The target was a DUF1795 domain-containing protein from a Phycisphaerae bacterium, or possibly one domain of it. Its binding site combined strands and a helix, both bearing aromatic and aliphatic side chains, with neighbouring loops.

Target sequence: MSRTLAALLVCSSGLAAVAGRQSAGRLRFERNGFSIQALEGQPGDAPYTALMMFLPPSKGFAPNVNVVIQPYAGTIDEYAALSKKQFVAGKFKLIREAKVGKVGVLFEYSGRLQGRQLRWYARAILRGDKVYLVTATATKDQWAGVSGKLKACVDSFEIGKGEAPAAPASK

The binder was a nanobody of 116 residues, numbered here sequentially rather than by an antibody scheme.

Starting sequence: EVQLVESGGGQVETGGSLRLSCQASGSDSLIILEAWFRQRPGKEREFVATIILSMSMPTYGSSVKGRFTISRDNAKSTVYLQMNSLKPEDTAVYYCYAVEGLRESWGQGTQVTVSS

Predicted starting complex, target first:
């Protein structure tokens, strides 16, 4: 935008969010015109779904990305080895595996689940005593058309540092 | 909405084994995970084991790790809990649980009683 004032006025919440008002934990959906404070909870010792995101459905299935956070006390290499054993147990076909930095693994795989032939693209990232599992899913027939968007979404996942200096608690 | 039906509960001696089953039916969206919870007498419901369906990835509560195994037969839409080396403190009603999209569903429970 050639005019800074116009860009600042285009999105009052966008400008306010970037202006450093405390919007930590606020989810913004600018294209749809809303925002909402994230629901905070204390998870127990079970895995839980932190986020689900959907593309438009076709033929009864909506391609999606979810984030599941699970307690885990091993190394990422042990997690990857267990995952591959579990792919065999689930009758899934591993297509590709790659390392993601020092503590992550990427899997692309396929298989049949709930009457559908599915494709998955998943990153598992270890931090502390947790694995963050970010999984894209679509049907085999949808994959060529949506995999670019799904993979870009999964690949964009980052675990924050959480060590920023305390922000002023002003209104 | 998914319907969950447990079976396989019963009475067994300390050190014995049981296998619980939970069959899922009527789902119209992707089930993300399935799990077993239990409620011991006088206690709140507690996590036992879960399986993330997209990776068949299991997770266990600390009190059962190494003794219990969760698994799934995807063709039958059935999740199992193999319980070995049972102790009296494993006596509880065991509940099947599923997350389907954004919905949670619970089975009606099956009683497991472990005698001395």
């Amino acid at each position: 935008m050639s005019r800074t004032l116009a860009a600042l006025l285009v999105c009052s919440s966008g400008l306010a969010a970037v202006a450093g008002r405390q919007s930590a934990g606020r989810l913004r959906f600018e294209r749809n015109g809303f925002s909402i404070q994230a629901l905070e909870g204390q998870p127990g010792d079970a895995p839980y779904t932190a986020l689900m995101m959907f593309l438009p459905p076709s033929k009864g299935f909506a391609p999606n990305v979810n984030v599941v956070i699970q307690p885990y006390a091993g190394t990422i290499d042990e997690y990857a080895a267990l995952s591959k054993k579990q792919f065999v147990a689930g009758k899934f076909k591993l297509i590709r595996e790659a390392k993601v930095g020092k503590v992550g693994v990427l899997f692309e795989y396929s298989g049949r689940l709930q009457g559908r032939q599915l494709r998955w693209y998943a990153r598992a990232i270890l931090r502390g005593d947790k694995v963050y599992l970010v999984t894209a899913t679509a049907t085999k027939d949808q994959w060529a058309g949506v995999s670019g968007k799904l993979k870009a979404c999964v690949d964009s996942f980052e675990i924050g540092k959480g060590e920023a200096p305390a922000a002023p608690a002003s209104k | 909405e998914v319907q969950l039906v447990e079976s396989g509960g019963g009475q067994v001696e300390t050190g014995g084994s049981l296998r619980l089953s939970c069959q899922a039916s009527g789902s119209d969206s992707l089930i993300i995970l399935e799990a077993w919870f239990r409620q011991r007498p006088g206690k709140e419901r507690e996590f036992v084991a879960t399986i993330i369906l997209s990776m068949s990835m299991p997770t266990y509560g600390s009190s059962v790790k190494g003794r219990f195994t969760i698994s799934r037969d995807n063709a039958k839409s059935t999740v199992y809990l193999q319980m070995n080396s049972l102790k009296p403190e494993d006596t509880a009603v065991y509940y099947c649980y599923a997350v389907e999209g954004l919905r949670e569903s619970w089975g009606q429970g099956t009683q497991v009683t472990v005698s001395s």

All structures and effects on binding described here were computed, not measured in a laboratory.

At the outset, the binder's CDR2 lay against the helix and strands, with Met55 among target Phe87, Phe107 and Leu133, and Met57 against target Tyr79, Leu82 and Ser83. CDR1 held target Gln114 through hydrogen bonds from Ser27, Ser29 and Ile31. This design was the first incumbent, the best so far, on which swaps were made and judged.

In the first round, the predicted interaction of the S27R variant lost strength against the incumbent. Binder Ser27 had hydrogen-bonded to target Gln114, perhaps at a distance unsuited to the much longer arginine, but the variant could not be placed reliably.

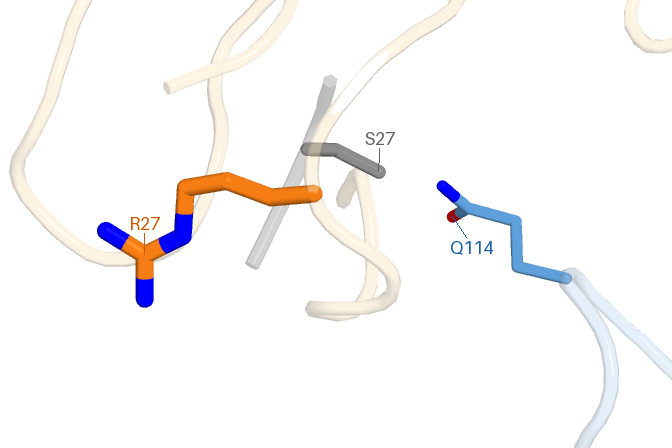
S27R beside target Gln114, with the old side chain gray, the new one orange and target residues blue. In every panel, a dashed line is a polar contact in that particular model; the text goes by what most predictions agree on, which may be fewer bonds.

In the model, I31N/S54E appeared to leave the nanobody far worse at binding. Binder Ile31 had rested on target Gln114 and binder Ser54 on target Trp120, with backbone hydrogen bonds to Gln114 and Tyr109 respectively. A carboxylate among aromatic rings may have been costly, although no trustworthy pose emerged and neither swap was tested alone.

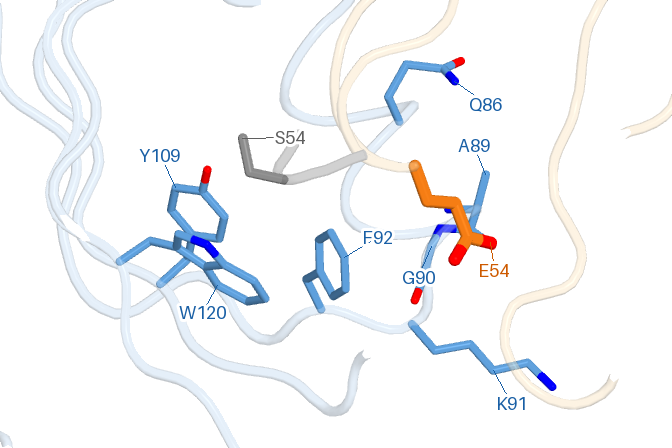
S54E laid onto the earlier pose, near target Phe92, Tyr109 and Trp120.

Scoring L33I/L53F suggested much poorer predicted binding. Binder Leu33 had lacked a steady partner, and Leu53 had only grazed target Phe92, Leu113 and Gln114. With the variant's placement uncertain, these sparse contacts did not explain the loss.

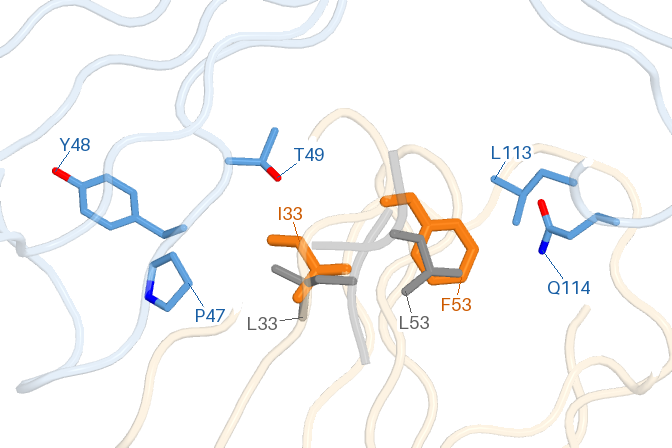
L53F and L33I with target Pro47, Tyr48, Thr49, Leu113 and Gln114.

L30D/P58N weakened predicted binding. Binder Asp30 stayed against target Phe61 and added a hydrogen bond to Asn64, while binder Ile32 reached target Asn66. However, Asn58 scarcely met target Gln86, on which the proline had rested. The new contacts apparently did not repay the loss of leucine's nonpolar surface, proline's rigidity, or both.

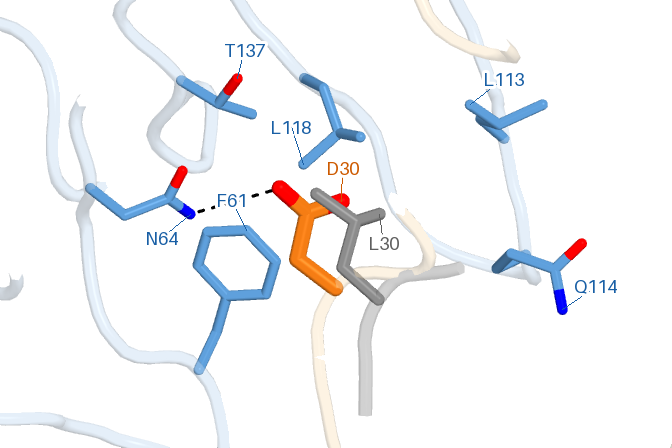
L30D among target Phe61, Asn64, Leu113 and Leu118.

The computed verdict on S54G/P58E was strongly destabilizing for binding. The original residues had lain against target Trp120 and Gln86, and no dependable pose showed their replacements. Adding glycine while removing proline could have loosened CDR2.

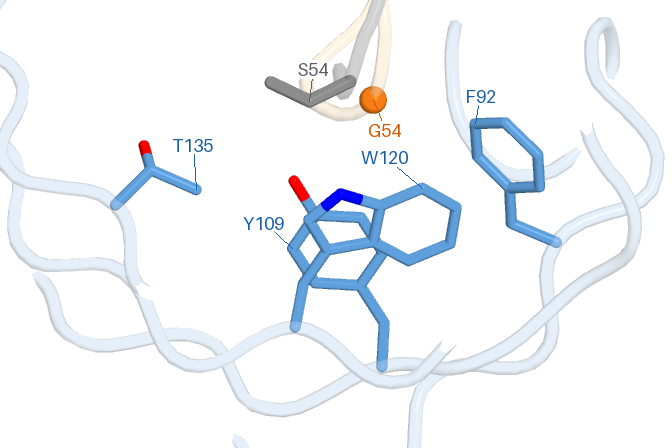
S54G near target Phe92, Tyr109, Trp120 and Thr135.

With S56M, the modelled interaction gained greatly in strength. Binder Met56 preserved serine's backbone hydrogen bond and packing with target Gln86, then extended to Gly90 and Phe92. Its neighbour Met55 also gained contact with target Tyr109. The flexible thioether side chain probably covered nonpolar surface beyond serine's reach. This variant became the incumbent.

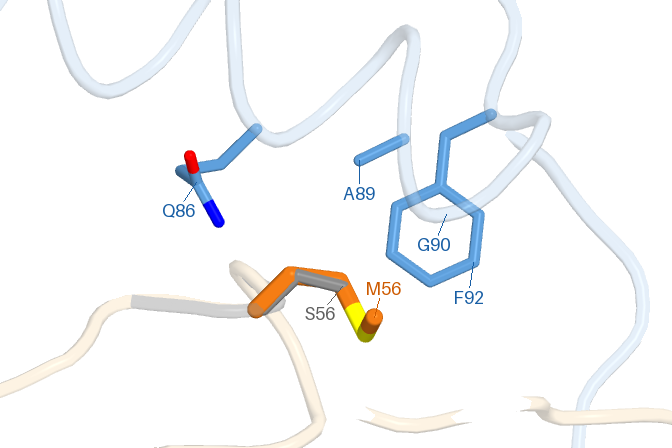
S56M beside target Gln86, Ala89, Gly90 and Phe92.

S29L/E104R appeared to make the modelled nanobody a better binder, and both swaps were carried forward. Binder Leu29 retained the backbone hydrogen bond to target Gln114, while Arg104, like the glutamate before it, had no steady partner. Binder Leu30 newly met target Leu113, suggesting an indirect benefit that could not be assigned to either swap.

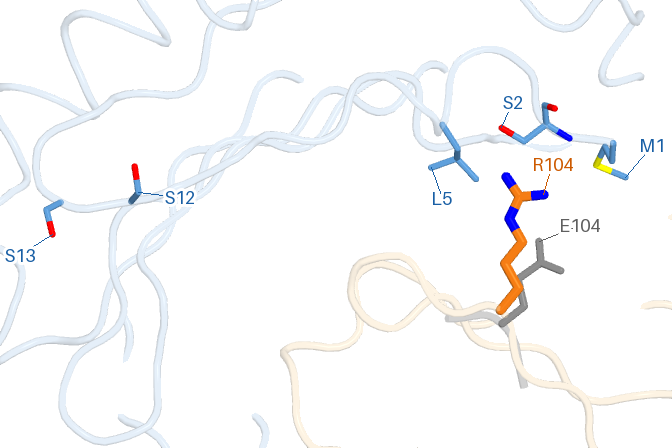
E104R with target Met1, Ser2, Leu5, Ser12 and Ser13.

The prediction for L33I/S54P suggested essentially unchanged binding, so the incumbent stayed. Binder Ile33 settled against target Tyr48, where leucine had only brushed Pro47. Binder Pro54 nestled among target Phe92, Tyr109, Trp120 and Thr135 but, having no amide hydrogen, gave up the backbone bond to Tyr109. Other contacts shifted too, and gains and losses may have cancelled.

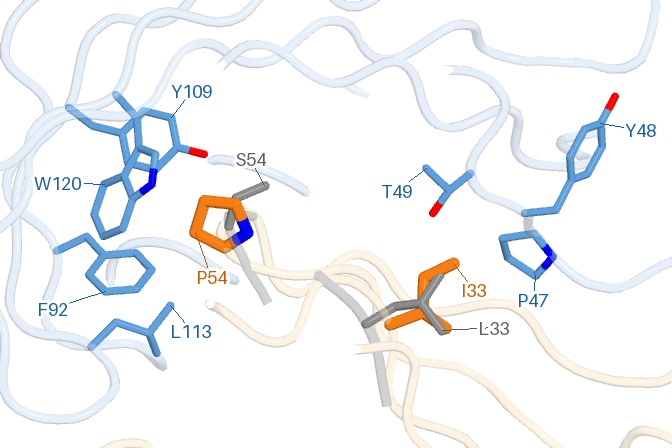
S54P and L33I with target Pro47, Tyr48, Phe92, Tyr109 and Trp120.

S54P/V99E had little effect on predicted binding and was not retained. Binder Pro54 again traded its hydrogen bond for broader packing. Binder Glu99 hydrogen-bonded to target Thr49, whereas valine had made no lasting contact. Possible offsets included the separation of binder Met56 from target Phe92 and binder Ile52 from target Leu133.

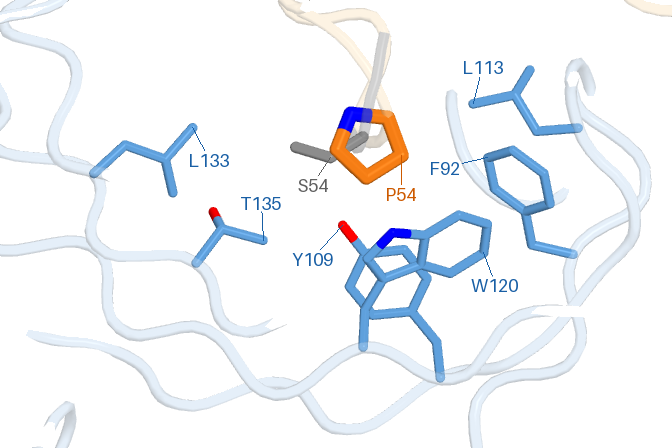
S54P among target Phe92, Tyr109, Trp120, Leu133 and Thr135.

M55Y/P58Q was judged destabilizing for the modelled complex. Binder Tyr55 kept methionine's partners, added target Tyr79, Ser83 and Ala122, and hydrogen-bonded to Ser83. Binder Gln58 only skimmed target Gln70 and Gln86. Richer contact thus offered no guarantee: the rigid ring may have crowded the pocket, or losing proline may have outweighed it.

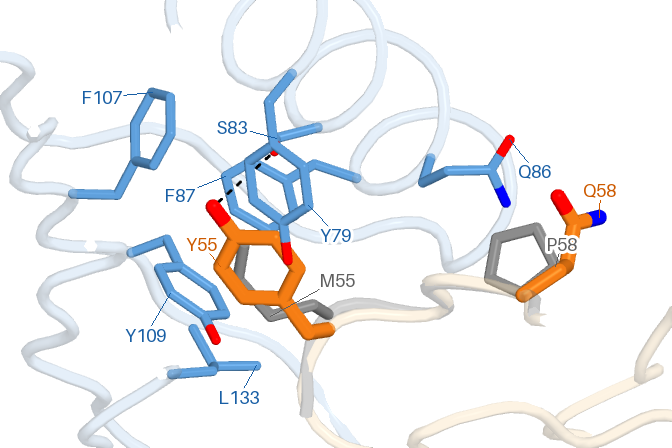
M55Y and P58Q with target Tyr79, Ser83, Gln86, Phe87 and Phe107.

The computed interaction of the I32P/S54R variant lost much strength against the incumbent. Binder Pro32 abandoned isoleucine's contact with target Met52. Binder Arg54 kept the backbone bond to target Tyr109 and added hydrogen bonds to Asn66 and Thr135, but binder Ile52 parted from target Val68 and Gln70. A bulky charge in CDR2 and a constrained CDR1 backbone were both plausible causes.

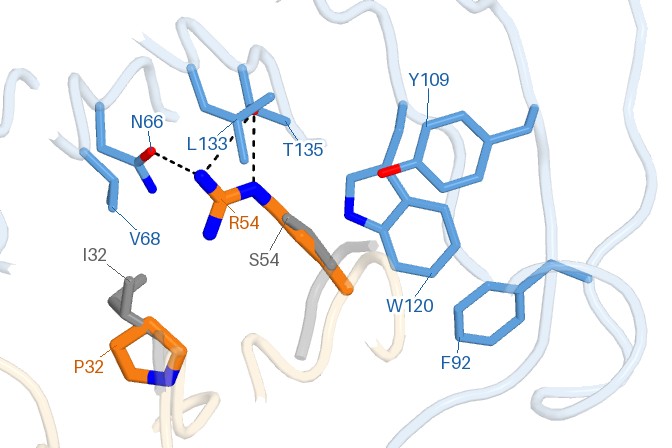
S54R and I32P with target Asn66, Val68, Tyr109, Trp120 and Thr135.

In the model, L29Q/T50I seemed to leave the nanobody worse at binding. Binder Gln29 maintained the backbone bond to target Gln114, and Ile50 rested on target Pro47 as threonine had. Only the contact of binder Ile52 with target Gln70 disappeared, leaving the decline largely unexplained.

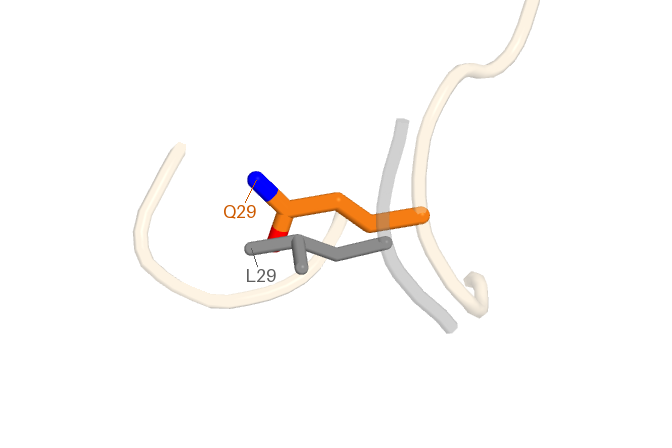
L29Q, with no target residue near enough to be drawn.

Evaluating L53F/P58V pointed to far poorer predicted binding. Binder Phe53 engaged target Leu113 more fully than leucine had, but Val58 made only glancing contact with target Leu82 and Gln86. Binder Ser54 lost its backbone bond to target Tyr109 and bonded to Thr135 instead, suggesting that CDR2 had shifted in its seat.

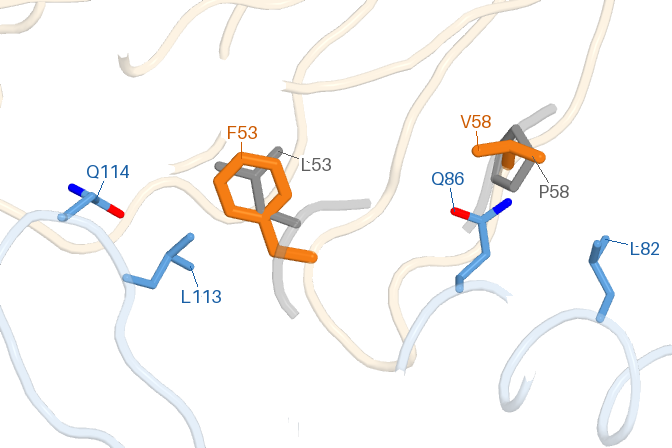
L53F and P58V with target Leu82, Gln86, Leu113 and Gln114.

L29T/S54M sharply weakened computed binding. Both positions kept their backbone hydrogen bonds, and binder Met54 touched target Asn66 and Thr135 as well as Trp120. Binder Ser27, however, lost its bond to target Gln114. Threonine may have disturbed CDR1, or methionine may have been too long for its site.

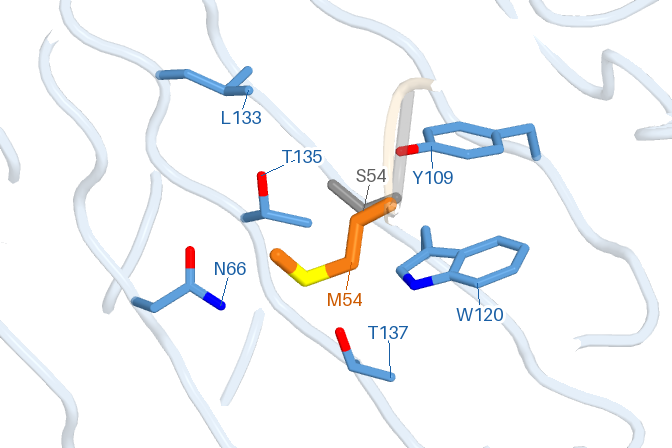
S54M among target Asn66, Tyr109, Trp120 and Thr135.

For L30D/M56L, the predicted verdict was destabilizing. Binder Asp30 retained target Phe61 but lost Leu113 and Leu118, while binder Leu56 held target Gln86 and Phe92 but missed Gly90. Each swap gave up packing, so either could have contributed.

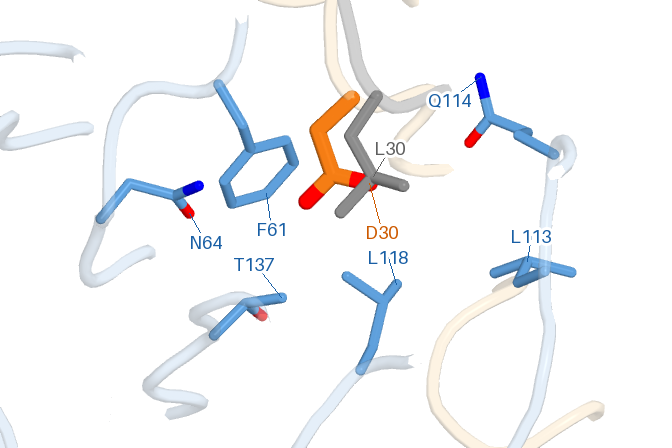
L30D near target Phe61, Leu113, Leu118 and Thr137.

The modelled interaction of the L33I/V99E variant gained strength over the incumbent, and both swaps were kept. Binder Ile33 exchanged a faint touch on target Pro47 for packing against Tyr48, and the previously unengaged position 99 hydrogen-bonded to target Thr49. Target Leu113 now met binder Leu53 instead of Leu30. Each swap had appeared in a neutral round beside S54P, so the proline may have masked a benefit, or the two may have been needed together.

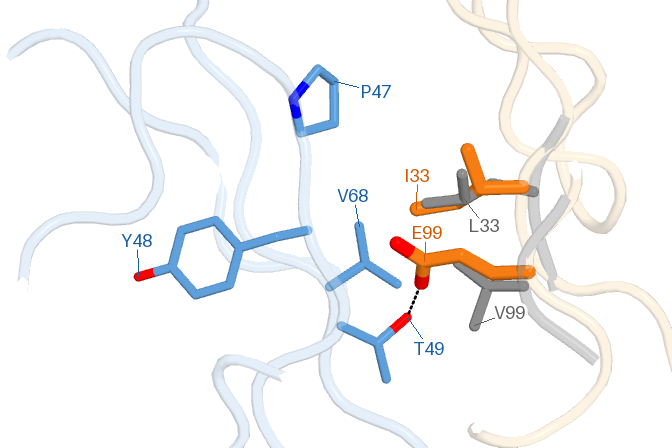
L33I and V99E with target Pro47, Tyr48, Thr49 and Val68.

That variant was the best overall. It carried S29L/L33I/S56M/V99E/E104R and was predicted to bind far better than the starting design, with a confidently modelled interface.

Final sequence: EVQLVESGGGQVETGGSLRLSCQASGSDLLIIIEAWFRQRPGKEREFVATIILSMMMPTYGSSVKGRFTISRDNAKSTVYLQMNSLKPEDTAVYYCYAEEGLRRSWGQGTQVTVSS

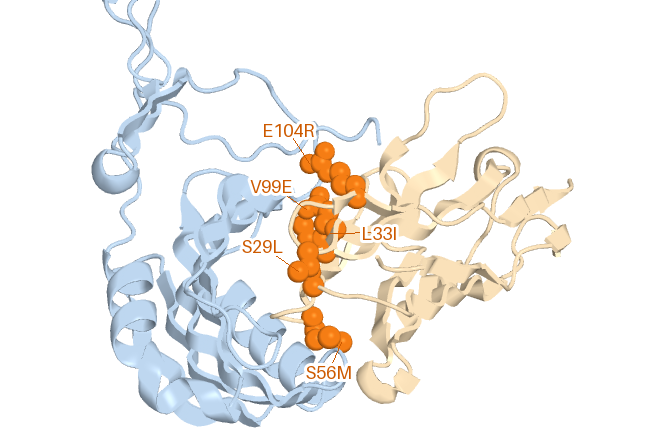
The whole final complex, with the target pale blue, the binder pale orange and side chains that differ from the start as orange spheres.

The predictions favored a binder built around a hydrophobic CDR2, with Ile52 on the target's strands and methionines at 55, 56 and 57 along its helix and nearby aromatic rings. Met56, reaching target Gly90 and Phe92, supplied the only gain traceable to a single swap. Around this core, they favored binder Ser27 and the CDR1 backbone bonding to target Gln114, nonpolar residues at binder positions 30 to 32, and the pairing of Ile33 and Glu99 against target Tyr48 and Thr49.

The changes to avoid in the binder were arginine at 27, aspartate at 30, phenylalanine at 53, replacements of Pro58, and glycine or a long side chain at 54, where compact serine or proline was tolerated. Apart from the first, these cautions rested on paired swaps. Preserving the fit of the loops generally appeared to matter more for predicted binding than adding contacts with larger side chains.